Target, a Dabb family protein from Actinomycetes: MIKRVVLVRTDRPARIDDELARLAGLRGTVPCLRDIEVAADIGGRCLGYDRMFALSFGDAEDIAAWSDHPAHAPLRTTLLRDAELLVFEYRTPTIISQSDTKHLSY

Starting antibody Fv, heavy and light variable domains: VH: QVQLQQSGAELVRPGTSVKMSCKAAGYTFTDYYMGWIKQRPGHGLEWIGDIHPGYGEINYNEKFKVKATLTADTSSVTAYMQLSSLTSEDSAIYYCTRLVDTDDNYWGQGTLVTVSA VL: DIVMTQSPSSLAMSVGQKVTLSCKSSQSLLDILDGNILLAWYQQKPGQSPKMLVYFASKRESGVPDRFIGSGSGTDFTLTISSVQAEDLADYFCQQDYSIPVTFGAGTKLELK

Computed backbone of the complex, before any changes:
């Protein structure tokens, strides 16, 4: 399973929140999306990236199907016009543990 | 089927205004930006602006911000563009389009505007 | 504004020849959200509305013949017609929808000899 986490910074939070609510409403209606999570930062240490959404995909074919999905194009347009994005994508389950951290230099 | 039906050709005099329509069918009108494109011979395609009928957001190309006014009526599922203070430079074909970057891209048939003294 | 520069402005070809049209953007069109390039190619036949042929720089629209091949990365893009047919007589435009204002190239007119 592949997970995409998107952090959002915006000068138009009401507009972005409307868009994220629309995205959350797609849960269970889009076969290529196994899950959708939407959240707001509570820590105050996010450098202004205080909104988040996360998408779960079964595989790379699901990612390609989402890129072409009719509901995604207007969402992409709005986010690119009205926000700055940080995108982090990874395969689940994660393999990083305390015993493995000796090799990561972090 | 997605369809965009534009109003008929307009022959108008300089200094007047014209309002054209784009009736949408076959999709959720309030979920997509509706764009407007000007085409003149020798000038290519120019994006005038777009409107999101659901959010009420309107974006103009700065070049057209004084010239064009975009509106939408969700009850009639129709987008409108008004051009003001017409000159010969406004003689063109005007397209409405659901301008997306995927295979759901759709264009109206165009509205010919001719500005003649 | 993102400037889209097309070349050549016109081109005369015989049926069956390979045609390559160039489009250059003044900046990257890479969509950070999905990793797709927000570059499209349109065909406009005389008296018709523009029709999308290619999106995401290289993906053909449904129903578009295999002879239309979009490619490129960074700021340099091409549309190749591997074997030109008589019905391919048209104007061809590239377009970015990465940022507003949405901008088009000036077009390439394809003529048959």
């Amino acid at each position: 399973m592949i997970k995409r986490v998107v952090l959002v910074r915006t000068d138009r939070p009401a507009r972005i929140d409307d868009e994220l609510a629309r995205l959350a409403g797609l849960r269970g209606t889009v076969p290529c999306l196994r899950d959708i999570e939407v959240a707001a930062d509570i820590g105050g240490r996010c450098l202004g990236y205080d909104r988040m959404f996360a998408l779960s995909f079964g595989d790379a074919e699901d990612i390609a199907a989402w890129s072409d999905h009719p509901a995604h194009a207007p969402l992409r347009t709005t986010l690119l016009r009205d926000a700055e994005l940080l995108v982090f994508e990874y395969r689940t389950p994660t393999i990083i543990s305390q015993s493995d951290t000796k090799h990561l230099s972090y | 089927q997605v369809q965009l039906q534009q109003s008929g050709a307009e022959l108008v005099r300089p200094g007047t205004s014209v309002k054209m329509s784009c009736k949408a069918a076959g999709y959720t009108f309030t979920d997509y930006y509706m764009g407007w494109i000007k085409q003149r011979p020798g000038h290519g395609l120019e994006w005038i602006g777009d409107i999101h009928p659901g959010y009420g957001e309107i974006n103009y190309n700065e070049k057209f911000k004084v010239k064009a006014t975009l509106t939408a009526d969700t009850s009639s599922v129709t987008a409108y563009m008004q051009l003001s203070s017409l000159t010969s430079e406004d003689s063109a074909i005007y397209y409405c389009t659901r301008l997306v970057d995927t295979d759901d891209n759709y264009w109206g048939q165009g509205t010919l505007v001719t500005v003649s003294a | 504004d993102i400037v889209m520069t097309q070349s050549p402005s016109s081109l005369a070809m015989s049926v069956g020849q390979k045609v390559t049209l160039s489009c250059k953007s003044s900046q990257s069109l890479l969509d950070i959200l999905d990793g797709n390039i927000l570059l499209a190619w349109y065909q406009q036949k005389p008296g018709q509305s523009p029709k999308m042929l290619v999106y995401f720089a290289s993906k053909r629209e449904s129903g578009v013949p295999d002879r239309f091949i979009g490619s490129g990365s960074g700021t340099d893009f091409t549309l190749t017609i591997s074997s030109v047919q008589a019905e391919d007589l048209a104007d061809y435009f590239c377009q970015q929808d990465y940022s507003i204002p949405v901008t088009f190239g000036a077009g390439t007119k394809l003529e048959l000899k």

The site is largely helical. Target residues R15 to R22 face the heavy chain, and the stretch from W66 to D82 runs across both chains. Strand residues R4, V6 and L85 meet the first light-chain loop, CDR-L1. Arginines are plentiful here, and several pair with antibody carboxylates in the starting design.

Residues are numbered sequentially along each chain, not by an antibody scheme. All structures and outcomes described here are computed predictions, and none is a laboratory measurement. Each trial makes a change to the parent, the best design up to that point.

## Trial 1: light D97Y

With light D97Y in CDR-L3, the design ranks higher than the starting Fv. The aspartate only grazes target R81, and the tyrosine makes no persistent contact with the target. Elsewhere, heavy T102 comes to rest against target D68. The larger ring may help indirectly by settling the neighbouring loops, but the contacts do not establish this. The change is carried forward.

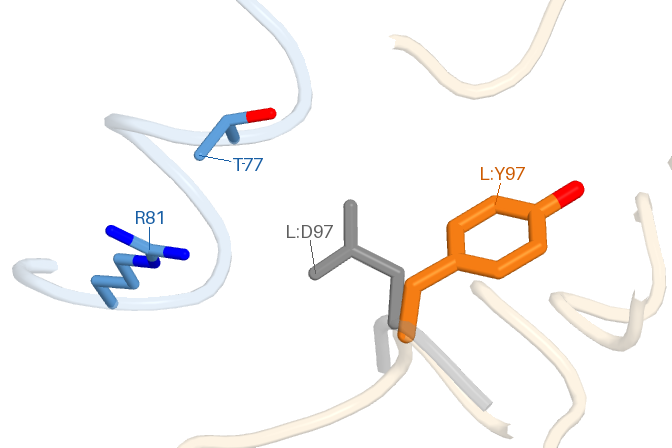
Light D97Y near target T77 and R81, with the old side chain in gray, the new one in orange and target residues in blue. Here and below, any dashes link polar atoms that lie close in one sampled model; the text counts only contacts that most of the models share.

## Trial 2: light I100D

Light I100D, also in CDR-L3, leaves the ranking essentially unchanged. Isoleucine lies against target R81, whereas aspartate forms a salt bridge with it. Heavy D31, N59 and V100 gain packing, but heavy Y32 loses its hydrogen bond to the backbone of target P70, and light D31 loses its salt bridge to target R76 and its contact with L80. These gains and losses may cancel, and the parent is retained.

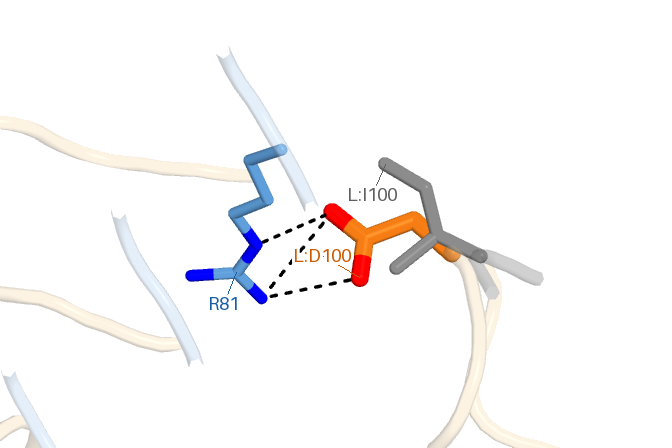
Light I100D beside target R81.

## Trial 3: light L33V

The modelled interface deteriorates with light L33V. This CDR-L1 leucine nestles among target V6, H72, R76, L79 and L85, a largely nonpolar pocket between strand and helix. Valine gives up that packing and shows only a backbone hydrogen bond to target R4. Light I32 picks up target V87, but light D31 loses L80 and light D34 loses its hydrogen bond to H72. Valine is probably too short to fill the pocket, and leucine stays.

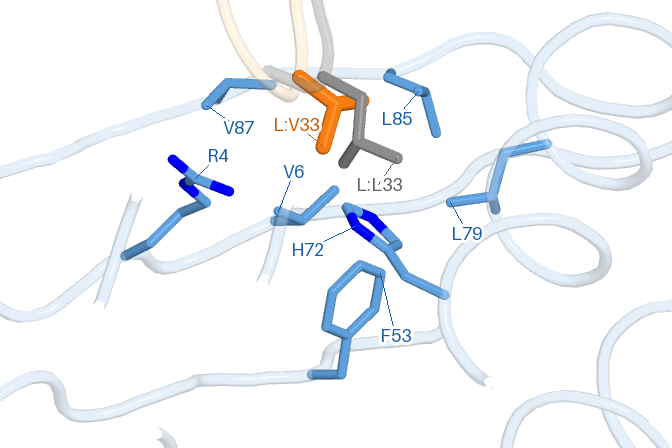
Light L33V among target R4, V6, F53, H72, L79, L85 and V87.

## Trial 4: heavy Y55F

Heavy Y55F, in CDR-H2, underperforms in silico. The tyrosine lies along target R15, D18 and E19 and hydrogen-bonds to E19. Phenylalanine, which lacks the hydroxyl, sits against target R22 and P74 in a shifted pose. Other contacts rearrange too: heavy Y32 lets go of target P70 and P74, and heavy Y33 moves from T77 to P74. The hydroxyl appears to hold the ring in register on this charged helix, so the tyrosine is kept.

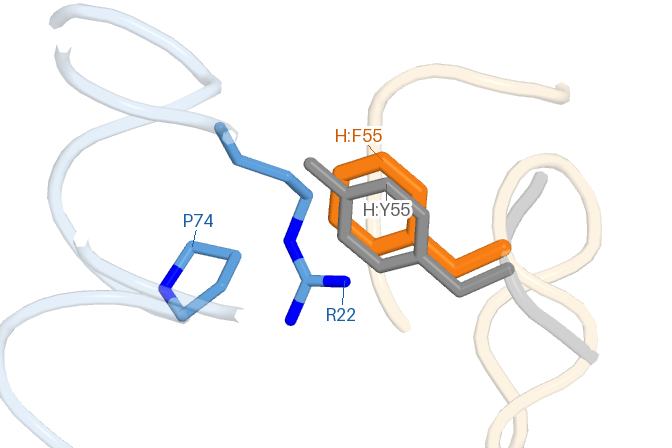
Heavy Y55F with target R22 and P74, the old binder laid onto the new pose.

## Trial 5: light N36D

Light N36D ranks about level with the parent. The CDR-L1 asparagine is only marginally in contact with target S67, while aspartate accepts a hydrogen bond from it. A carboxylate is costly to strip of water, which may offset the new bond. The change is not adopted.

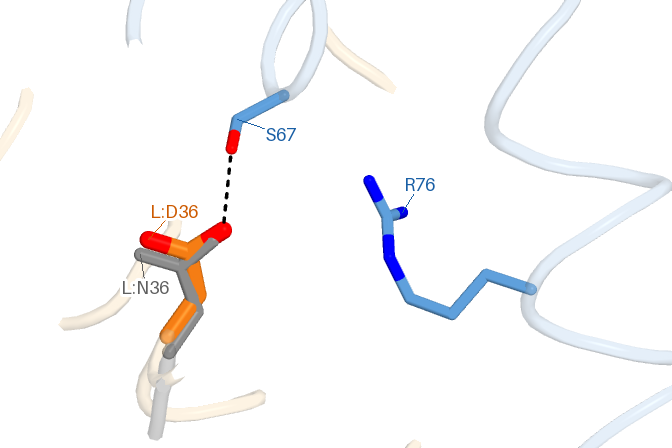
Light N36D near target S67 and R76.

## Trial 6: light I100L

Light I100L makes no appreciable difference in silico. Leucine rests against target R81 just as isoleucine does. Taken with the aspartate variant, this suggests a tolerant position, where nonpolar packing and charge pairing serve about equally well. Isoleucine remains.

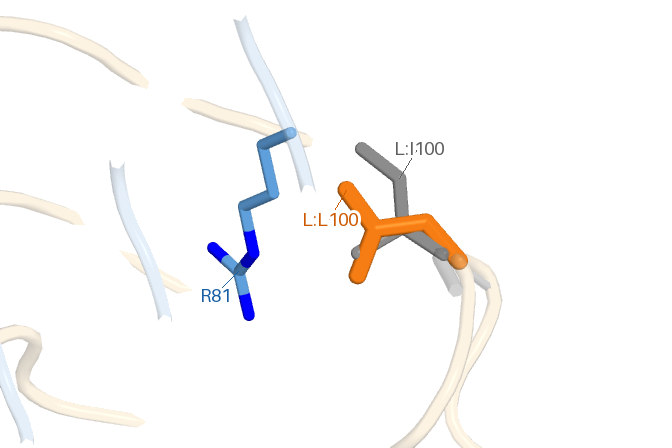
Light I100L beside target R81.

## Trial 7: light D31E

Light D31E, in CDR-L1, yields a far better predicted binder. Aspartate touches target R76 and L80 and forms a salt bridge with R76, whereas glutamate keeps only the L80 contact. Heavy Y32 also loses its hydrogen bond to the backbone of target P70, heavy Y55 its packing on E19, and heavy D101 its packing on R76.

These losses do not explain so large a gain. One possibility is that the extra methylene eases crowding of carboxylates around target R76, which light D34 and heavy D101 also engage. The variant becomes the parent.

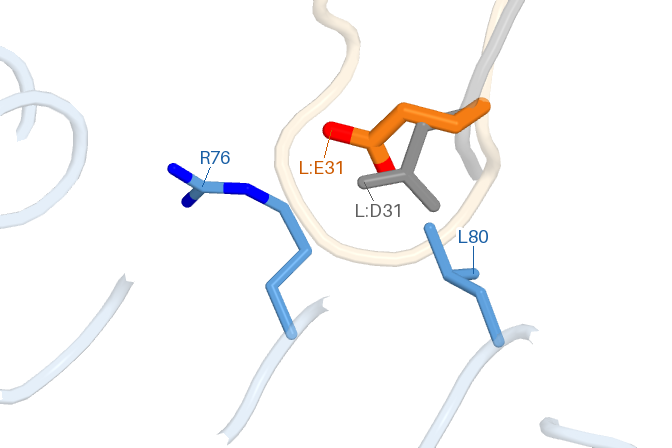
Light D31E with target R76 and L80.

## Trial 8: light E61A

The modelled interface improves with light E61A in CDR-L2. Neither glutamate nor alanine contacts the target consistently. The differences appear in the heavy chain, where Y55 and D101 recover their packing on target E19 and R76, respectively, and V100 packs against A73. Removing a negative charge may act through electrostatics or loop positioning, though the contacts leave the mechanism open. Alanine joins the parent.

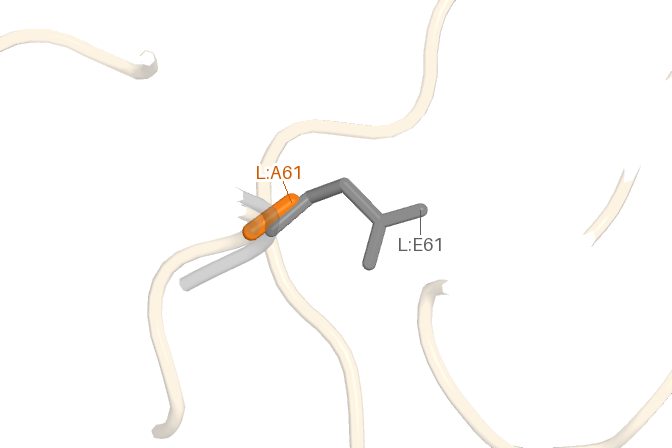
Light E61A, with no target residue close enough to be drawn.

## Trial 9: light F56T

Light F56T ranks lower than the parent. The CDR-L2 phenylalanine covers target S67, and threonine makes no lasting contact in its place. The small side chain probably cannot reach across the space that the ring occupies. Phenylalanine is retained.

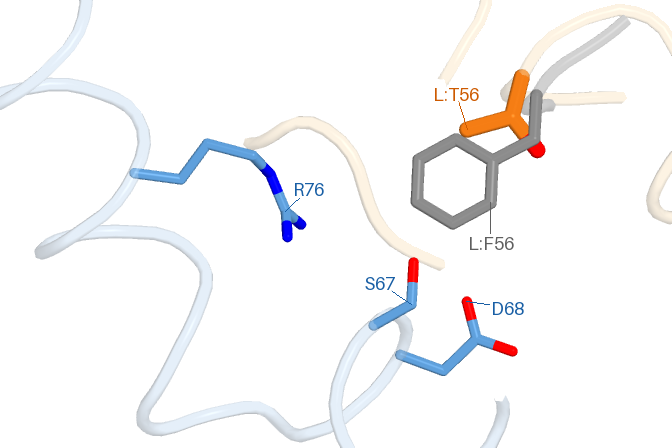
Light F56T near target S67, D68 and R76.

## Trial 10: light D34N

Light D34N gives a much poorer predicted binder. The CDR-L1 aspartate forms salt bridges with target R4 and R76, and both hydrogen-bonds to H72 and packs against it. Asparagine keeps the H72 contacts and hydrogen-bonds to R4, but the salt bridges are gone. The pose shifts, and heavy D31 loses its salt bridge to target R22 while heavy Y32 and Y33 change partners. Because the two side chains are nearly the same size, the missing charge is the likely cause. The change is discarded.

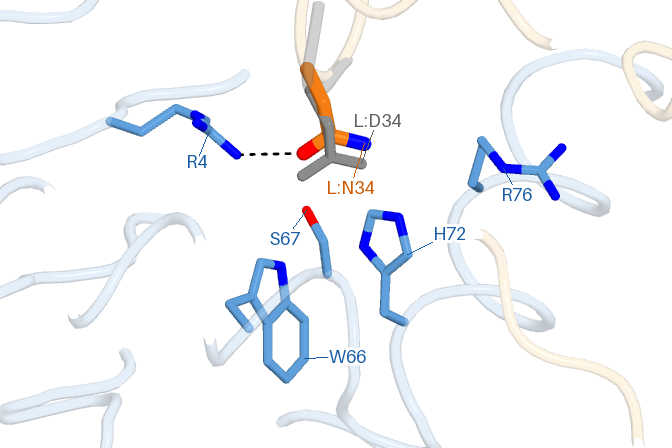
Light D34N among target R4, W66, S67, H72 and R76.

## Trial 11: light D34R

With light D34R, the design ranks far lower than the parent. No reliable pose emerges, so the arginine's contacts cannot be described. In the parent's arrangement, a long, positive side chain would replace the aspartate that bridges target R4 and R76, presumably causing repulsion and crowding. Both replacements thus point to a need for negative charge here, and aspartate stays.

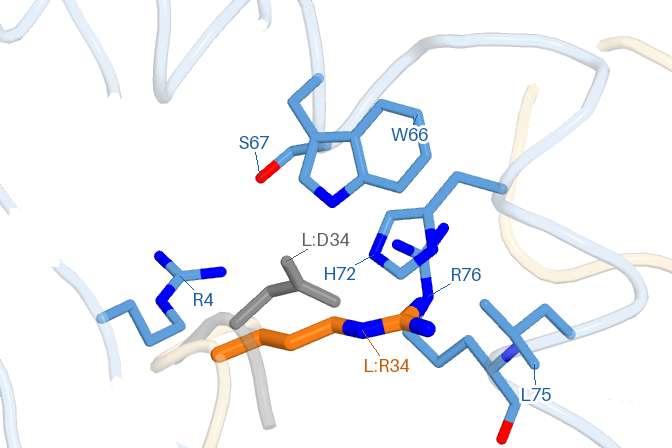
Light D34R near target R4, W66, S67, H72, L75 and R76, the variant laid onto the earlier design's pose.

## Trial 12: light I32V

Light I32V performs on a par with the parent in silico. Both side chains touch target L85, so the extra carbon of isoleucine seems dispensable. This contrasts with neighbouring light L33, where shortening to valine forfeits the pocket contacts. The parent is unchanged.

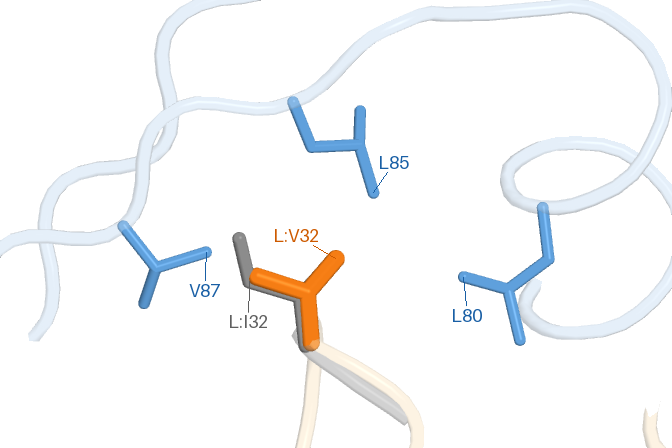
Light I32V near target L80, L85 and V87.

## Trial 13: heavy V100I

The ranking holds steady with heavy V100I in CDR-H3. Isoleucine meets target A73 as valine does, while heavy D101 and T102 lose their packing on target R76 and D68, respectively. The added bulk finds no new partner, which suggests that valine already suffices for this small patch. The change is not taken up.

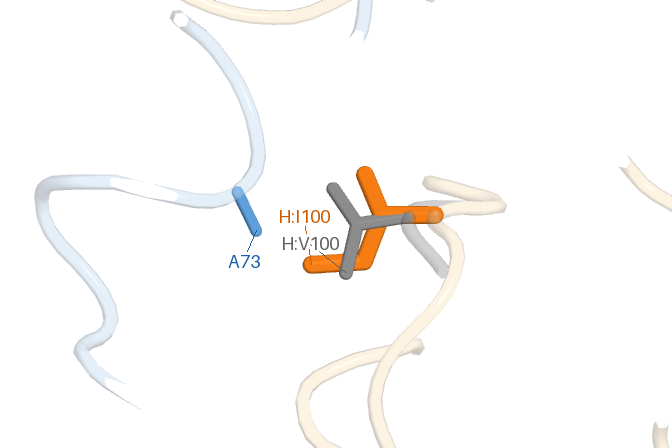
Heavy V100I beside target A73.

## Trial 14: heavy D104L

Heavy D104L, in CDR-H3, leaves the modelled interface about as good as before. Aspartate scarcely reaches target P70, whereas leucine packs against its nonpolar ring. Light Y97 gains contact with target T77, and heavy D101 loses its packing on R76. The chemical match with proline looks closer, but it brings no net advantage, and aspartate remains.

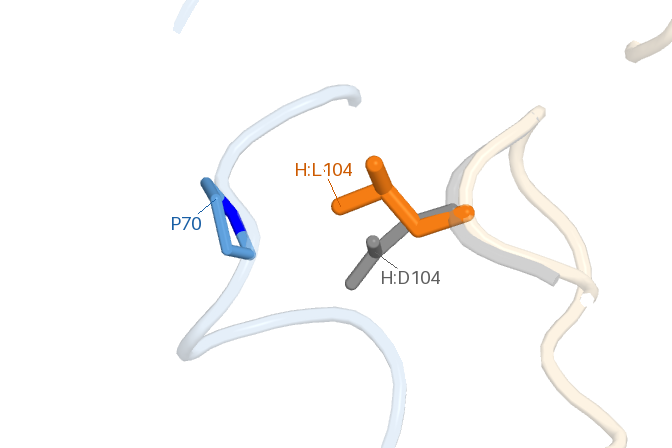
Heavy D104L beside target P70.

## Trial 15: heavy D31E

Heavy D31E, in CDR-H1, ranks much the same as the parent. Aspartate forms a salt bridge with target R22, while the longer glutamate simply lies against that residue. This particular charge pair therefore seems to contribute little, and the change is not kept.

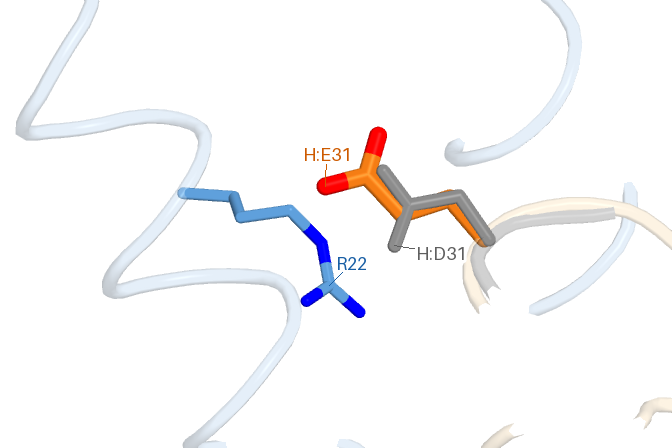
Heavy D31E beside target R22.

## Final design and what the predictions favor

The best design carries light D97Y, D31E and E61A. It ranks far higher than the starting Fv, and its interface is predicted with confidence.

Final sequences: VH: QVQLQQSGAELVRPGTSVKMSCKAAGYTFTDYYMGWIKQRPGHGLEWIGDIHPGYGEINYNEKFKVKATLTADTSSVTAYMQLSSLTSEDSAIYYCTRLVDTDDNYWGQGTLVTVSA VL: DIVMTQSPSSLAMSVGQKVTLSCKSSQSLLEILDGNILLAWYQQKPGQSPKMLVYFASKRASGVPDRFIGSGSGTDFTLTISSVQAEDLADYFCQQYYSIPVTFGAGTKLELK

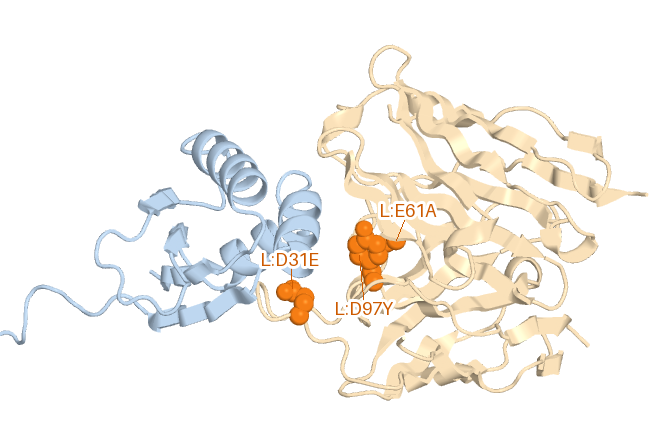
The whole final complex, with the target in pale blue, the binder in pale orange and side chains that differ from the start as orange spheres.

The predictions favor an interface centred on CDR-L1. Light 34 calls for a negative charge between target R4 and R76, light 33 for a leucine-sized side chain in the pocket around V6, H72 and L85, and light 31 for glutamate over aspartate beside L80. On the flanks, they favor an aromatic ring at light 56 over target S67 and a tyrosine at heavy 55, whose hydroxyl reaches E19.

The final model also pairs heavy D50 with target R81, heavy E57 with R12 and R15, heavy D101 with R76, and light K59 with D68, although no trial changes these residues. Tyrosine at light 97 and alanine at light 61 are preferred without steady target contact. Light 32, 36 and 100 and heavy 31, 100 and 104 tolerate the replacements tried, and a new salt bridge or hydrogen bond does not by itself raise the ranking.

The predictions argue against neutralizing or reversing the charge of light D34, shrinking light L33 or F56, and removing the hydroxyl of heavy Y55.